Design review: an antibody Fv against SH3 domain-binding glutamic acid-rich-like protein 3

The target is SH3 domain-binding glutamic acid-rich-like protein 3 from Otophysi, a small protein with a thioredoxin-like fold. The binder is an antibody Fv, a heavy and a light variable domain. Structures and outcomes alike are computed predictions; nothing here is measured, and whether any design really binds is unknown.

Target sequence: MPIIIYMSSASGSKEIKKQQEAIFRFLDAKHIRYYAKDITLHSFLKAEMREKVGNPSALPPQVFNGSQYCGDYEAFSDAMERRMPLSFFKMDS

Starting design: VH: EVQLVESGGGLVQPGGSLRLSCATSGFTLSSNMMSWVRQPPGKALEWLGFIARSSRGSTTEYSASVKGRFSISRDNSQSILYLQMNTLRAEDSATYYCARFDDDPMSFEYWGQGTSVTVSS VL: DIVMTQSPSSLAVSAGEKVTMSCKSSQSRLLGPNVEIPLAWYQQKPGQSPKLLIYWEEKRESGVPDRFTGSGSGTDFTLTINGVQAEDLAVYYCKQYDYSHTFGGGTKLELK

A model of the two together, with the target as the first chain:
Amino acid sequence: MPIIIYMSSASGSKEIKKQQEAIFRFLDAKHIRYYAKDITLHSFLKAEMREKVGNPSALPPQVFNGSQYCGDYEAFSDAMERRMPLSFFKMDS
Amino acid sequence: EVQLVESGGGLVQPGGSLRLSCATSGFTLSSNMMSWVRQPPGKALEWLGFIARSSRGSTTEYSASVKGRFSISRDNSQSILYLQMNTLRAEDSATYYCARFDDDPMSFEYWGQGTSVTVSS
Amino acid sequence: DIVMTQSPSSLAVSAGEKVTMSCKSSQSRLLGPNVEIPLAWYQQKPGQSPKLLIYWEEKRESGVPDRFTGSGSGTDFTLTINGVQAEDLAVYYCKQYDYSHTFGGGTKLELK
Repeated sequence: MPIIIYMSSASGSKEIKKQQEAIFRFLDAKHIRYYAKDITLHSFLKAEMREKVGNPSALPPQVFNGSQYCGDYEAFSDAMERRMPLSFFKMDS
Repeated sequence: EVQLVESGGGLVQPGGSLRLSCATSGFTLSSNMMSWVRQPPGKALEWLGFIARSSRGSTTEYSASVKGRFSISRDNSQSILYLQMNTLRAEDSATYYCARFDDDPMSFEYWGQGTSVTVSS
Repeated sequence: DIVMTQSPSSLAVSAGEKVTMSCKSSQSRLLGPNVEIPLAWYQQKPGQSPKLLIYWEEKRESGVPDRFTGSGSGTDFTLTINGVQAEDLAVYYCKQYDYSHTFGGGTKLELK
């Protein structure tokens, strides 16, 4: 069950960059492996992200555990405030 | 049961053209990303390109070695994937496989048995 | 351009021995210490099409015996066969997925 993150390496938005960095820093600090899908590399990756999220206007970052949708930055931030970040990643054991 | 069966291989002269077919069954072709992969005799596997799902615009991408000469298409009503090969060269001689890509496992889980292409004068 | 380098190109071992083969990626674009580029191993027996063996660096495909173990991360990956059997005679290919697919040159396994 891999963690997969749709992200943009060429985003002009400081907000999106900060949001992506926050999620990456958390995963790195917890030594959790993940795969990054950079939607700037192909238009089909942006379309894939939006289809899997079910929102044609979805923006990165978008987080999955395998095929399970975990959420966007707002959902991650909320889980952090509730001290339940592993629940956001669907990693409860 | 997922099945992929390639056909249309054979002997062709340099500069010629050939269209390979991959008959698919056990899944909806229009809902899946498909690739072609080749293997020259006694050599390594080489990915050639993909066609994306219809919901993602059926966009195609190709390896540098075949871009401009090969094209991937499909007939969703007949469940057939195609590889059109133009301007063939001796180095295009190989066994050609069709394969289905899935996000789980981000790999090719399903392969056909292959069809042989020989480009020779 | 990713280059996947497999070593050795071939090896011969006795049945029951442990076999280890290497796959190295030229990819150096990592976002952090735990980000990966998906790596898979394929087995191709003589006269057959390739068969997915290991994906996500270490996960066995359904029906693959537990004597097959994938390991490694980043740019260095290993396939191990713990107790080689006659049916394991094949060429083994690693492959990375980064929008395109890049296969290694293969490692041919032979039994003495």

Numbering runs sequentially along each chain shown. Binder residues carry the prefix H: or L:; residues without a prefix belong to the target.

The site joins a helical stretch (F44, A47, E48, E51, K52) to a neighboring loop and strand (H31 to K37), with M1, P2, L41 and H42 at its edges. It mixes greasy, aromatic and charged surface. In the starting model, the heavy chain covers the helix: H:F50 and H:M33 sit against F44, H:R56 pairs with E48 and E51, and H:D103 pairs with K37 and K52. The light chain covers the loop and strand: L:N34 and L:E36 line up along H31 to Y35, L:W56 rests on P2 and Y35, and L:Y99 reaches L41, H42 and L45. This is the first current lead.

1. The first round makes the mutation H:F50→Q in CDR-H2. The variant is less likely to bind, by the model, and the current lead stays. H:F50 lies against F44, ring to ring. The model finds no trustworthy placement for Q50, probably because a polar amide is a poor partner for a greasy aromatic surface.

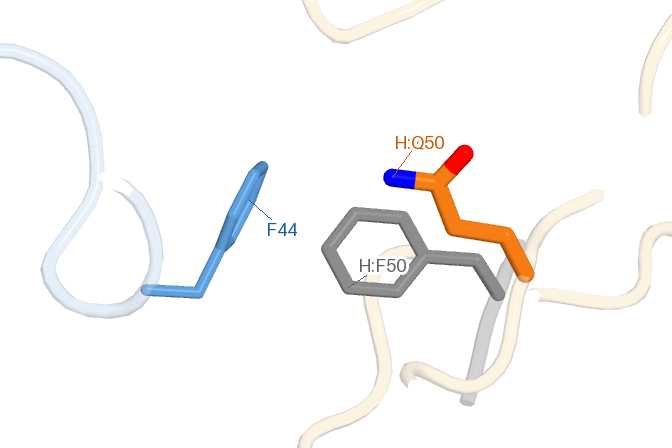
Close-up of H:F50→Q near target F44, with the old side chain gray, the new one orange and the target blue. The close-ups each come from a single predicted structure, whose polar contacts are dashed; the text counts only contacts that most of the models share.

2. This round pairs H:D103→T in CDR-H3 with L:G32→Y in CDR-L1. Predicted binding is greatly reduced, so the lead is kept. H:D103 forms salt bridges with K37 and K52, despite the like charge of E48 close by; L:G32 only grazes D28. Neither new side chain settles reliably. Threonine carries no charge to offer the lysines, a likely part of the loss, though the pair cannot be separated here.

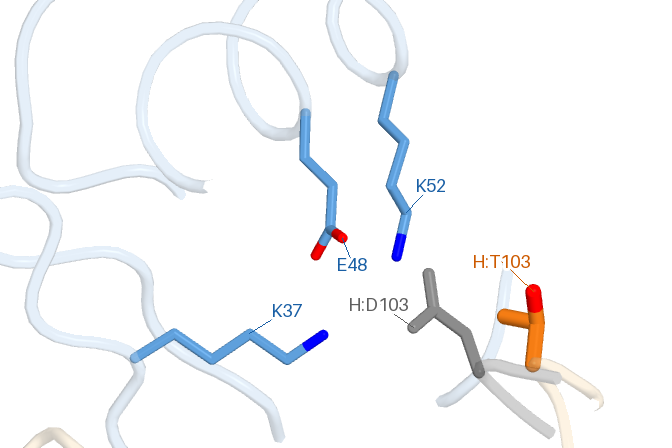
Close-up of H:D103→T, laid onto the earlier design's pose, with target K37, E48 and K52.

3. H:D103→E is combined with L:L31→Y in CDR-L1. Predicted binding is essentially unchanged, and the current lead stays in place. E103 keeps the salt bridges to K37 and K52, and also the awkward closeness to E48. L:L31 has only slight contact with M7 and A36, and Y31 merely swaps that for slight contact with D28 and Y34. The result fits the idea that negative charge at H:103 counts for more than its exact reach.

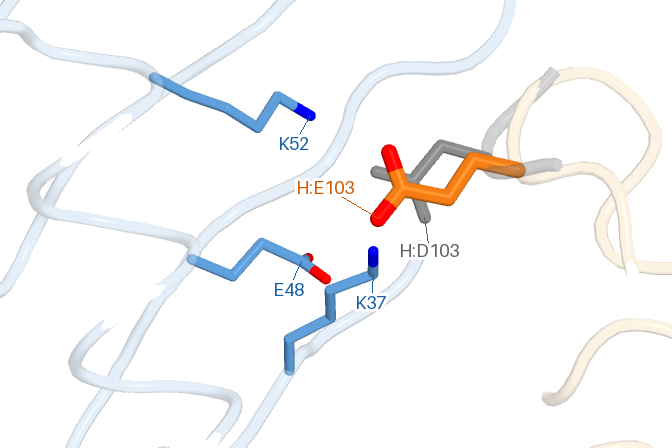
Close-up of H:D103→E with target K37, E48 and K52.

4. Two light-chain mutations come together, L:N34→V in CDR-L1 and L:Y99→F in CDR-L3. The variant is less likely to bind, by the model; the lead does not change. L:N34 hydrogen-bonds D28 and lies against H31, I32 and Y34, while the side chain of L:Y99 hydrogen-bonds the backbone of D38. Neither replacement has a dependable pose. Both swaps remove polar groups, which may explain the loss, but its division between them is unknown.

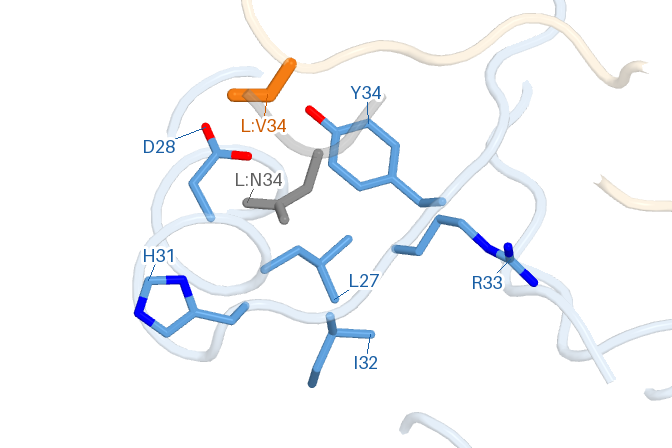
Close-up of L:N34→V with target L27, D28, H31, I32, R33 and Y34.

5. In CDR-H3, H:D103→N is made along with H:M106→F. Predicted binding is reduced, and the current lead is retained. Asparagine is close to aspartate in size but neutral, so the attraction to K37 and K52 is probably weakened. H:M106 rests on Y35 in the lead; F106, like N103, is not placed with confidence, so its own effect stays open.

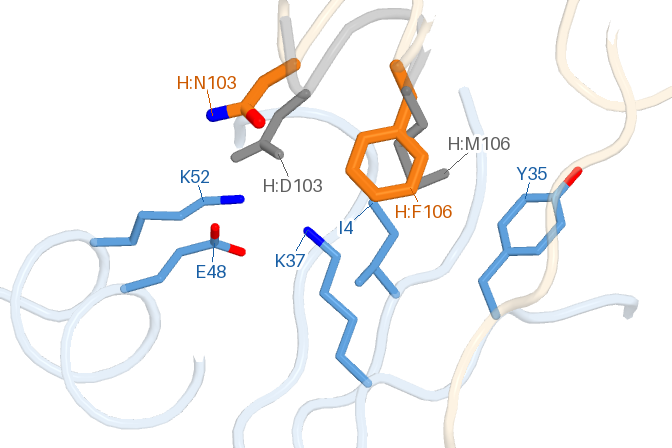
Close-up of H:D103→N and H:M106→F, laid onto the earlier design's pose, with target I4, Y35, K37, E48 and K52.

6. L:V35→H in CDR-L1 joins L:Y99→M in CDR-L3. The pair is far less likely to bind, by the model, and is not carried forward. L:V35 covers part of Y34, and L:Y99 spans L41, H42 and L45 besides its bond to D38. The model cannot settle either new side chain. Histidine is more polar than valine, which may suit the Y34 contact less well, but the round does not say which mutation does the harm.

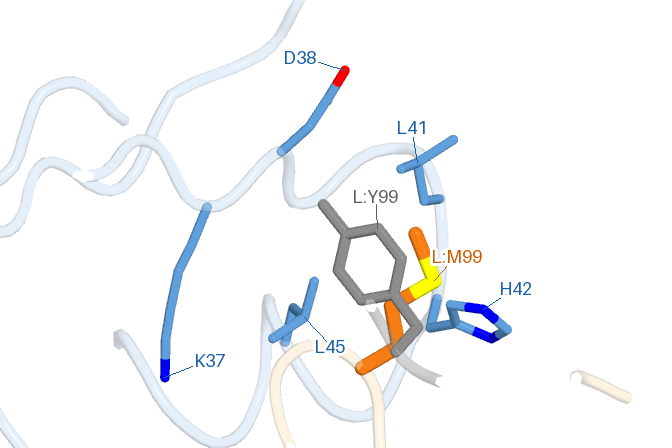
Close-up of L:Y99→M with target K37, D38, L41, H42 and L45.

7. H:D103→S is tested alone. Predicted binding falls a long way, and the lead stands. With no second mutation to share the blame, the loss belongs to this position. Serine is small and neutral, so it cannot form the salt bridges with K37 and K52, and the model offers no firm pose for it. Loss of the negative charge is the likeliest reason.

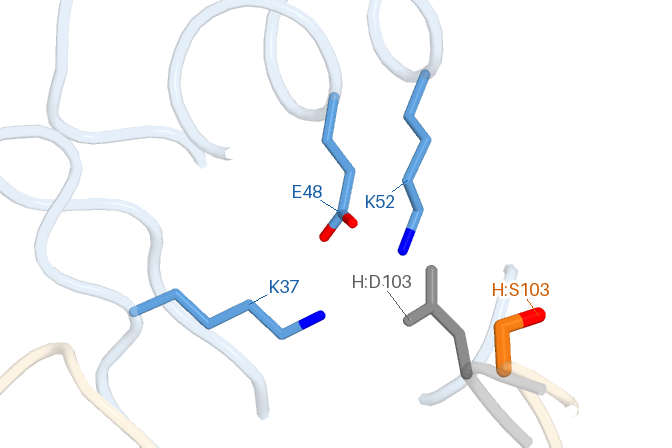
Close-up of H:D103→S, laid onto the earlier design's pose, with target K37, E48 and K52.

8. L:P33→D changes CDR-L1. The variant is less likely to bind, by the model, so the current lead remains. L:P33 sits against D28, an acidic residue. A second acid there would probably be repelled, and the model indeed gives D33 no clear position.

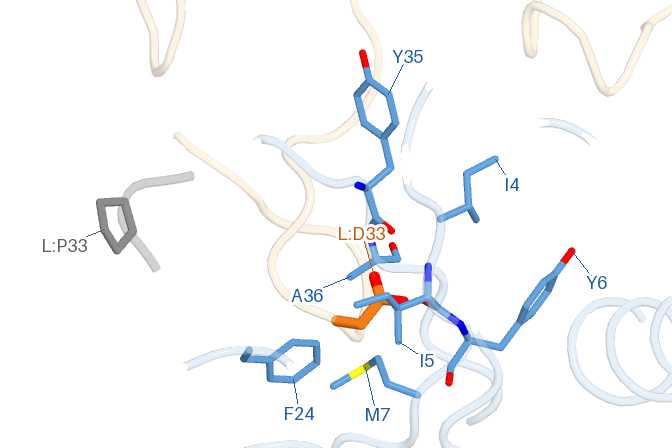
Close-up of L:P33→D, laid onto the earlier design's pose, with target I4, I5, Y6, M7, F24, Y35 and A36.

9. H:R56→K is a conservative mutation in CDR-H2. Predicted binding is nonetheless reduced, and the lead is unchanged. H:R56 pairs with E48 and E51 and lies along A47. Lysine keeps the positive charge, yet its pose is uncertain, and the contacts do not explain the drop.

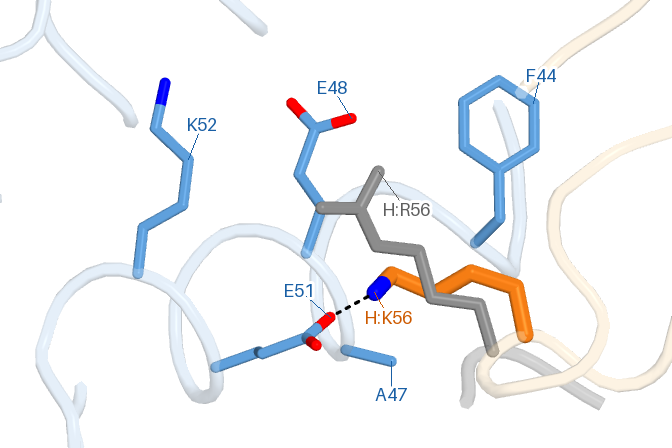
Close-up of H:R56→K with target F44, A47, E48, E51 and K52.

10. L:E36→S alters CDR-L1. The variant is more likely to bind, by the model, and becomes the current lead. This is surprising on paper: L:E36 has a salt bridge with R33, packing on R33 and Y35, and a backbone pairing with Y34, whereas S36 has only faint contact with Y34 and Y35. The contacts do not account for the gain.

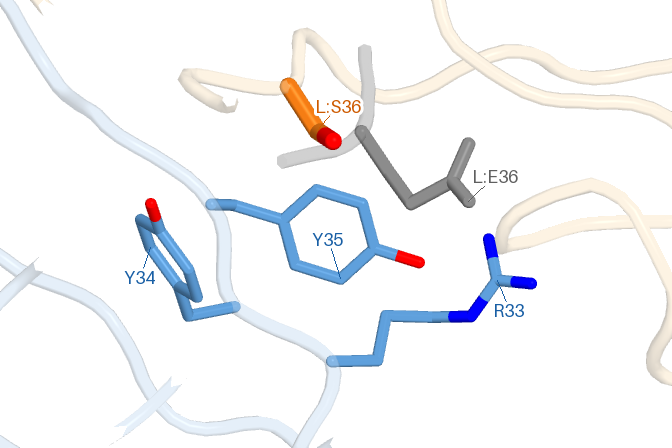
Close-up of L:E36→S with target R33, Y34 and Y35.

11. On this new lead, H:F50→L is tried. Predicted binding is reduced, and L:S36 is kept with H:F50. L50 still rests on F44, H:R56 gains contact with A47, and H:E61 gains contact with F44, while L:W56 loses its packing on Y35. Leucine is greasy but not aromatic, so a poorer match to the ring of F44 is a plausible cause.

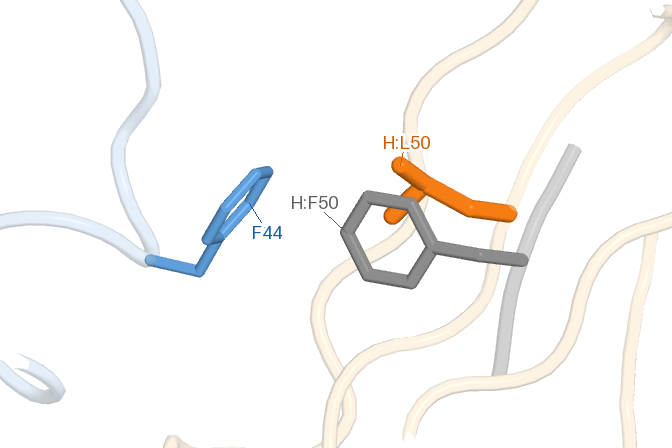
Close-up of H:F50→L with target F44.

12. H:R56→S removes the arginine from CDR-H2. Predicted binding is about the same, and the lead is not replaced. The salt bridges to E48 and E51 disappear; S56 touches F44 instead, and H:D103 gains a salt bridge with K37. That new pairing may offset what is lost, which would explain the even result.

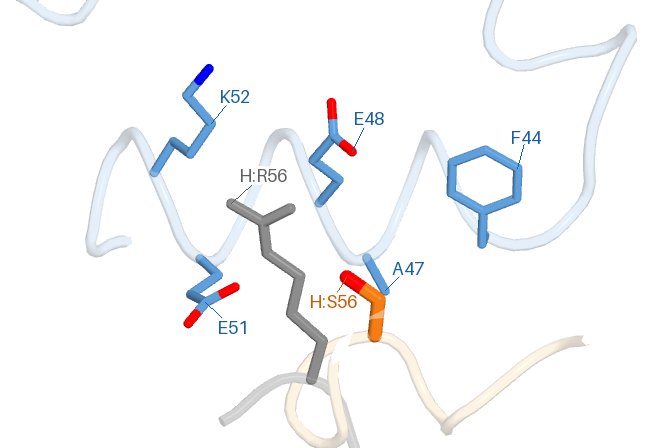
Close-up of H:R56→S with target F44, A47, E48, E51 and K52.

13. L:I37→L exchanges one greasy side chain for another of the same size in CDR-L1. The variant is far less likely to bind, by the model, and the current lead holds. L:I37 only skims Y35, and L37 has no reliable pose. So little direct contact does not explain so large a drop.

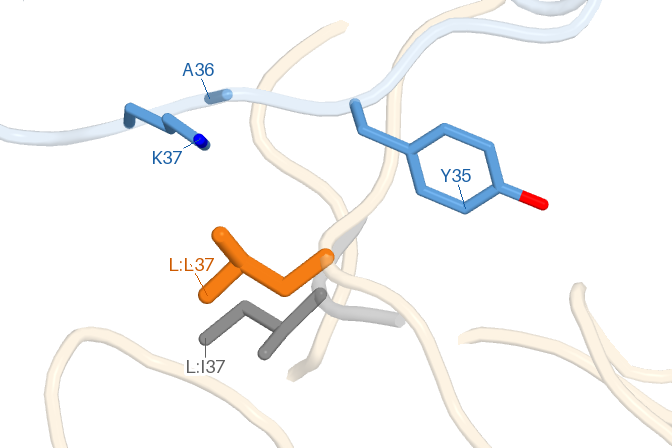
Close-up of L:I37→L, laid onto the earlier design's pose, with target Y35, A36 and K37.

14. H:R56→Y is made together with L:L31→A. Predicted binding is greatly improved, and the pair forms the new current lead. Y56 lies across F44, A47, E48 and E51 and hydrogen-bonds E51, an aromatic and polar mix that plausibly suits this face of the helix. H:R53 picks up a salt bridge with E51, and the backbone of L:N34 bonds D28; H:M106 lets go of I4. A31 has no steady contact, but its share of the gain is untested.

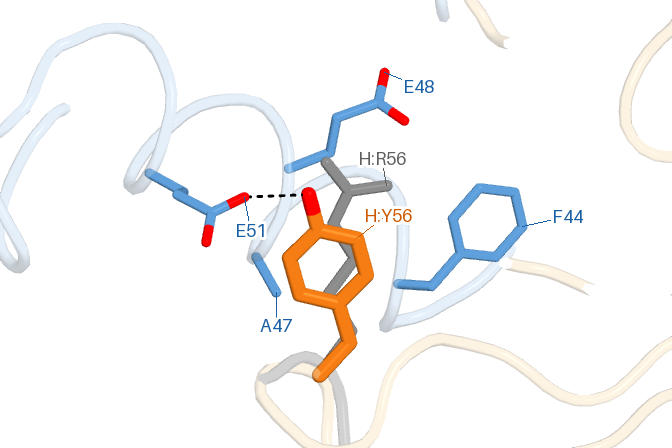
Close-up of H:R56→Y, with the old binder laid onto the new pose, and target F44, A47, E48 and E51.

15. H:M106→D is paired with L:G32→H. Predicted binding is unchanged overall, and the lead stays. D106 gives up Y35 and hydrogen-bonds S67. H32 bonds E21 and D28 and covers F24, which L:L30 also reaches. H:P105 gains I4, while the side chain of L:N34 loses its bond to the backbone of D28 but packs on D28. Gains and losses may simply cancel.

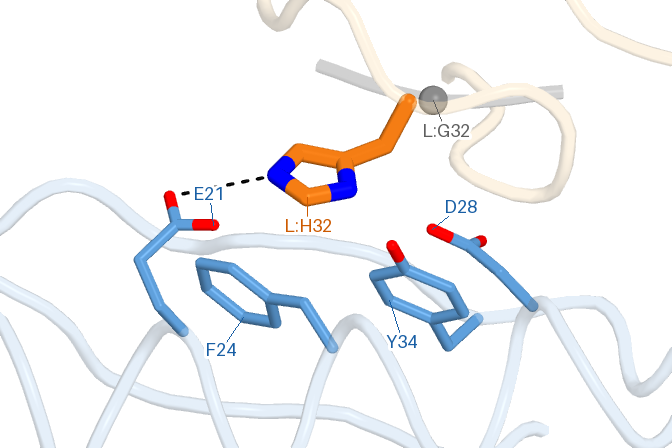
Close-up of L:G32→H with target E21, F24, D28 and Y34.

16. L:S36→E restores the original glutamate, now alongside L:Y99→V. The variant is more likely to bind, by the model, and takes over as the current lead. In the previous lead, S36 hydrogen-bonds R33; E36 replaces that with a salt bridge and keeps the backbone pairing with Y34. V99 holds L41 and H42 but drops F44. Opposite charges at E36 and R33 may help, though V99 could equally be responsible.

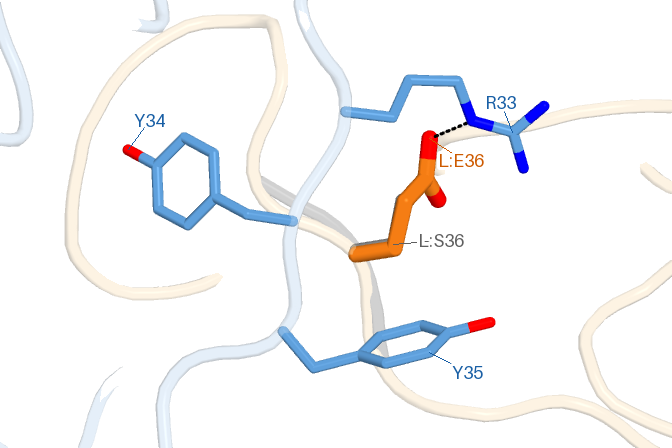
Close-up of L:S36→E with target R33, Y34 and Y35.

17. H:Y56→N is combined with L:W56→N in CDR-L2. Predicted binding is greatly reduced, and the lead is kept. N56 on the heavy chain still touches A47 and E48 and bonds E51, but H:R53 loses its salt bridge with E51. On the light chain, N56 keeps Y35 and loses M1 and P2. Replacing large aromatics with small polar groups probably strips away packing, but the two losses cannot be weighed separately.

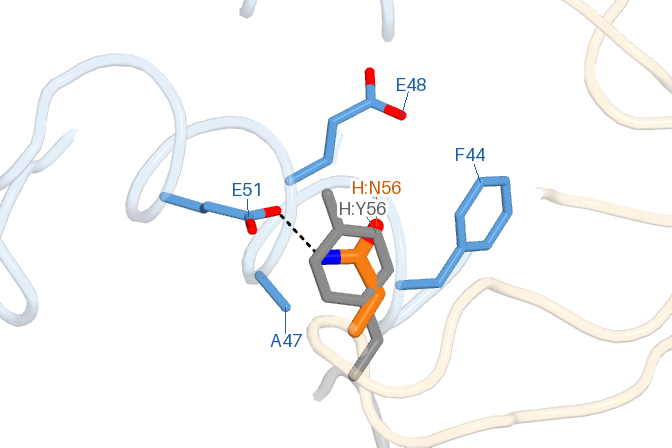
Close-up of H:Y56→N with target F44, A47, E48 and E51.

The overall best is the lead from round 16. It differs from the start by H:R56→Y, L:L31→A and L:Y99→V, with L:E36 back in place, and its predicted binding is far better than the starting design's.

Final design: VH: EVQLVESGGGLVQPGGSLRLSCATSGFTLSSNMMSWVRQPPGKALEWLGFIARSSYGSTTEYSASVKGRFSISRDNSQSILYLQMNTLRAEDSATYYCARFDDDPMSFEYWGQGTSVTVSS VL: DIVMTQSPSSLAVSAGEKVTMSCKSSQSRLAGPNVEIPLAWYQQKPGQSPKLLIYWEEKRESGVPDRFTGSGSGTDFTLTINGVQAEDLAVYYCKQYDVSHTFGGGTKLELK

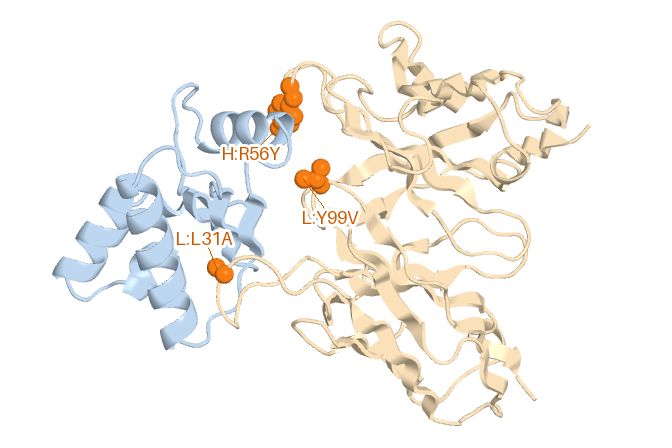
The whole final complex, target pale blue and binder pale orange, with the side chains that differ from the start shown as orange spheres.

What this target wants from a binder, as far as the predictions favor anything, begins with an acid at H:103 facing K37 and K52. Aspartate and glutamate hold up there, while every neutral replacement coincides with a loss, including serine on its own. At H:50, the predictions favor phenylalanine against F44; both polar glutamine and greasy but non-aromatic leucine do worse.

At H:56, tyrosine over the helix around A47, E48 and E51 looks most promising, although it arrives with L:L31→A. Lysine is disfavored there, and serine merely matches arginine.

On the light chain, the predictions favor keeping L:P33 and avoiding an acid beside D28. They also favor keeping L:I37, for reasons the contacts do not reveal. L:N34 and L:W56 have broad contacts and look worth preserving, but each is changed only in company.

L:36 depends on its surroundings: serine helps in the early design, and glutamate returns in a later gain shared with L:Y99→V. L:99 seems to accept a small greasy side chain near L41 and H42, with the same doubt. H:M106 remains unresolved. Above all, avoid removing the charge at H:103 or the aromatic ring at H:50.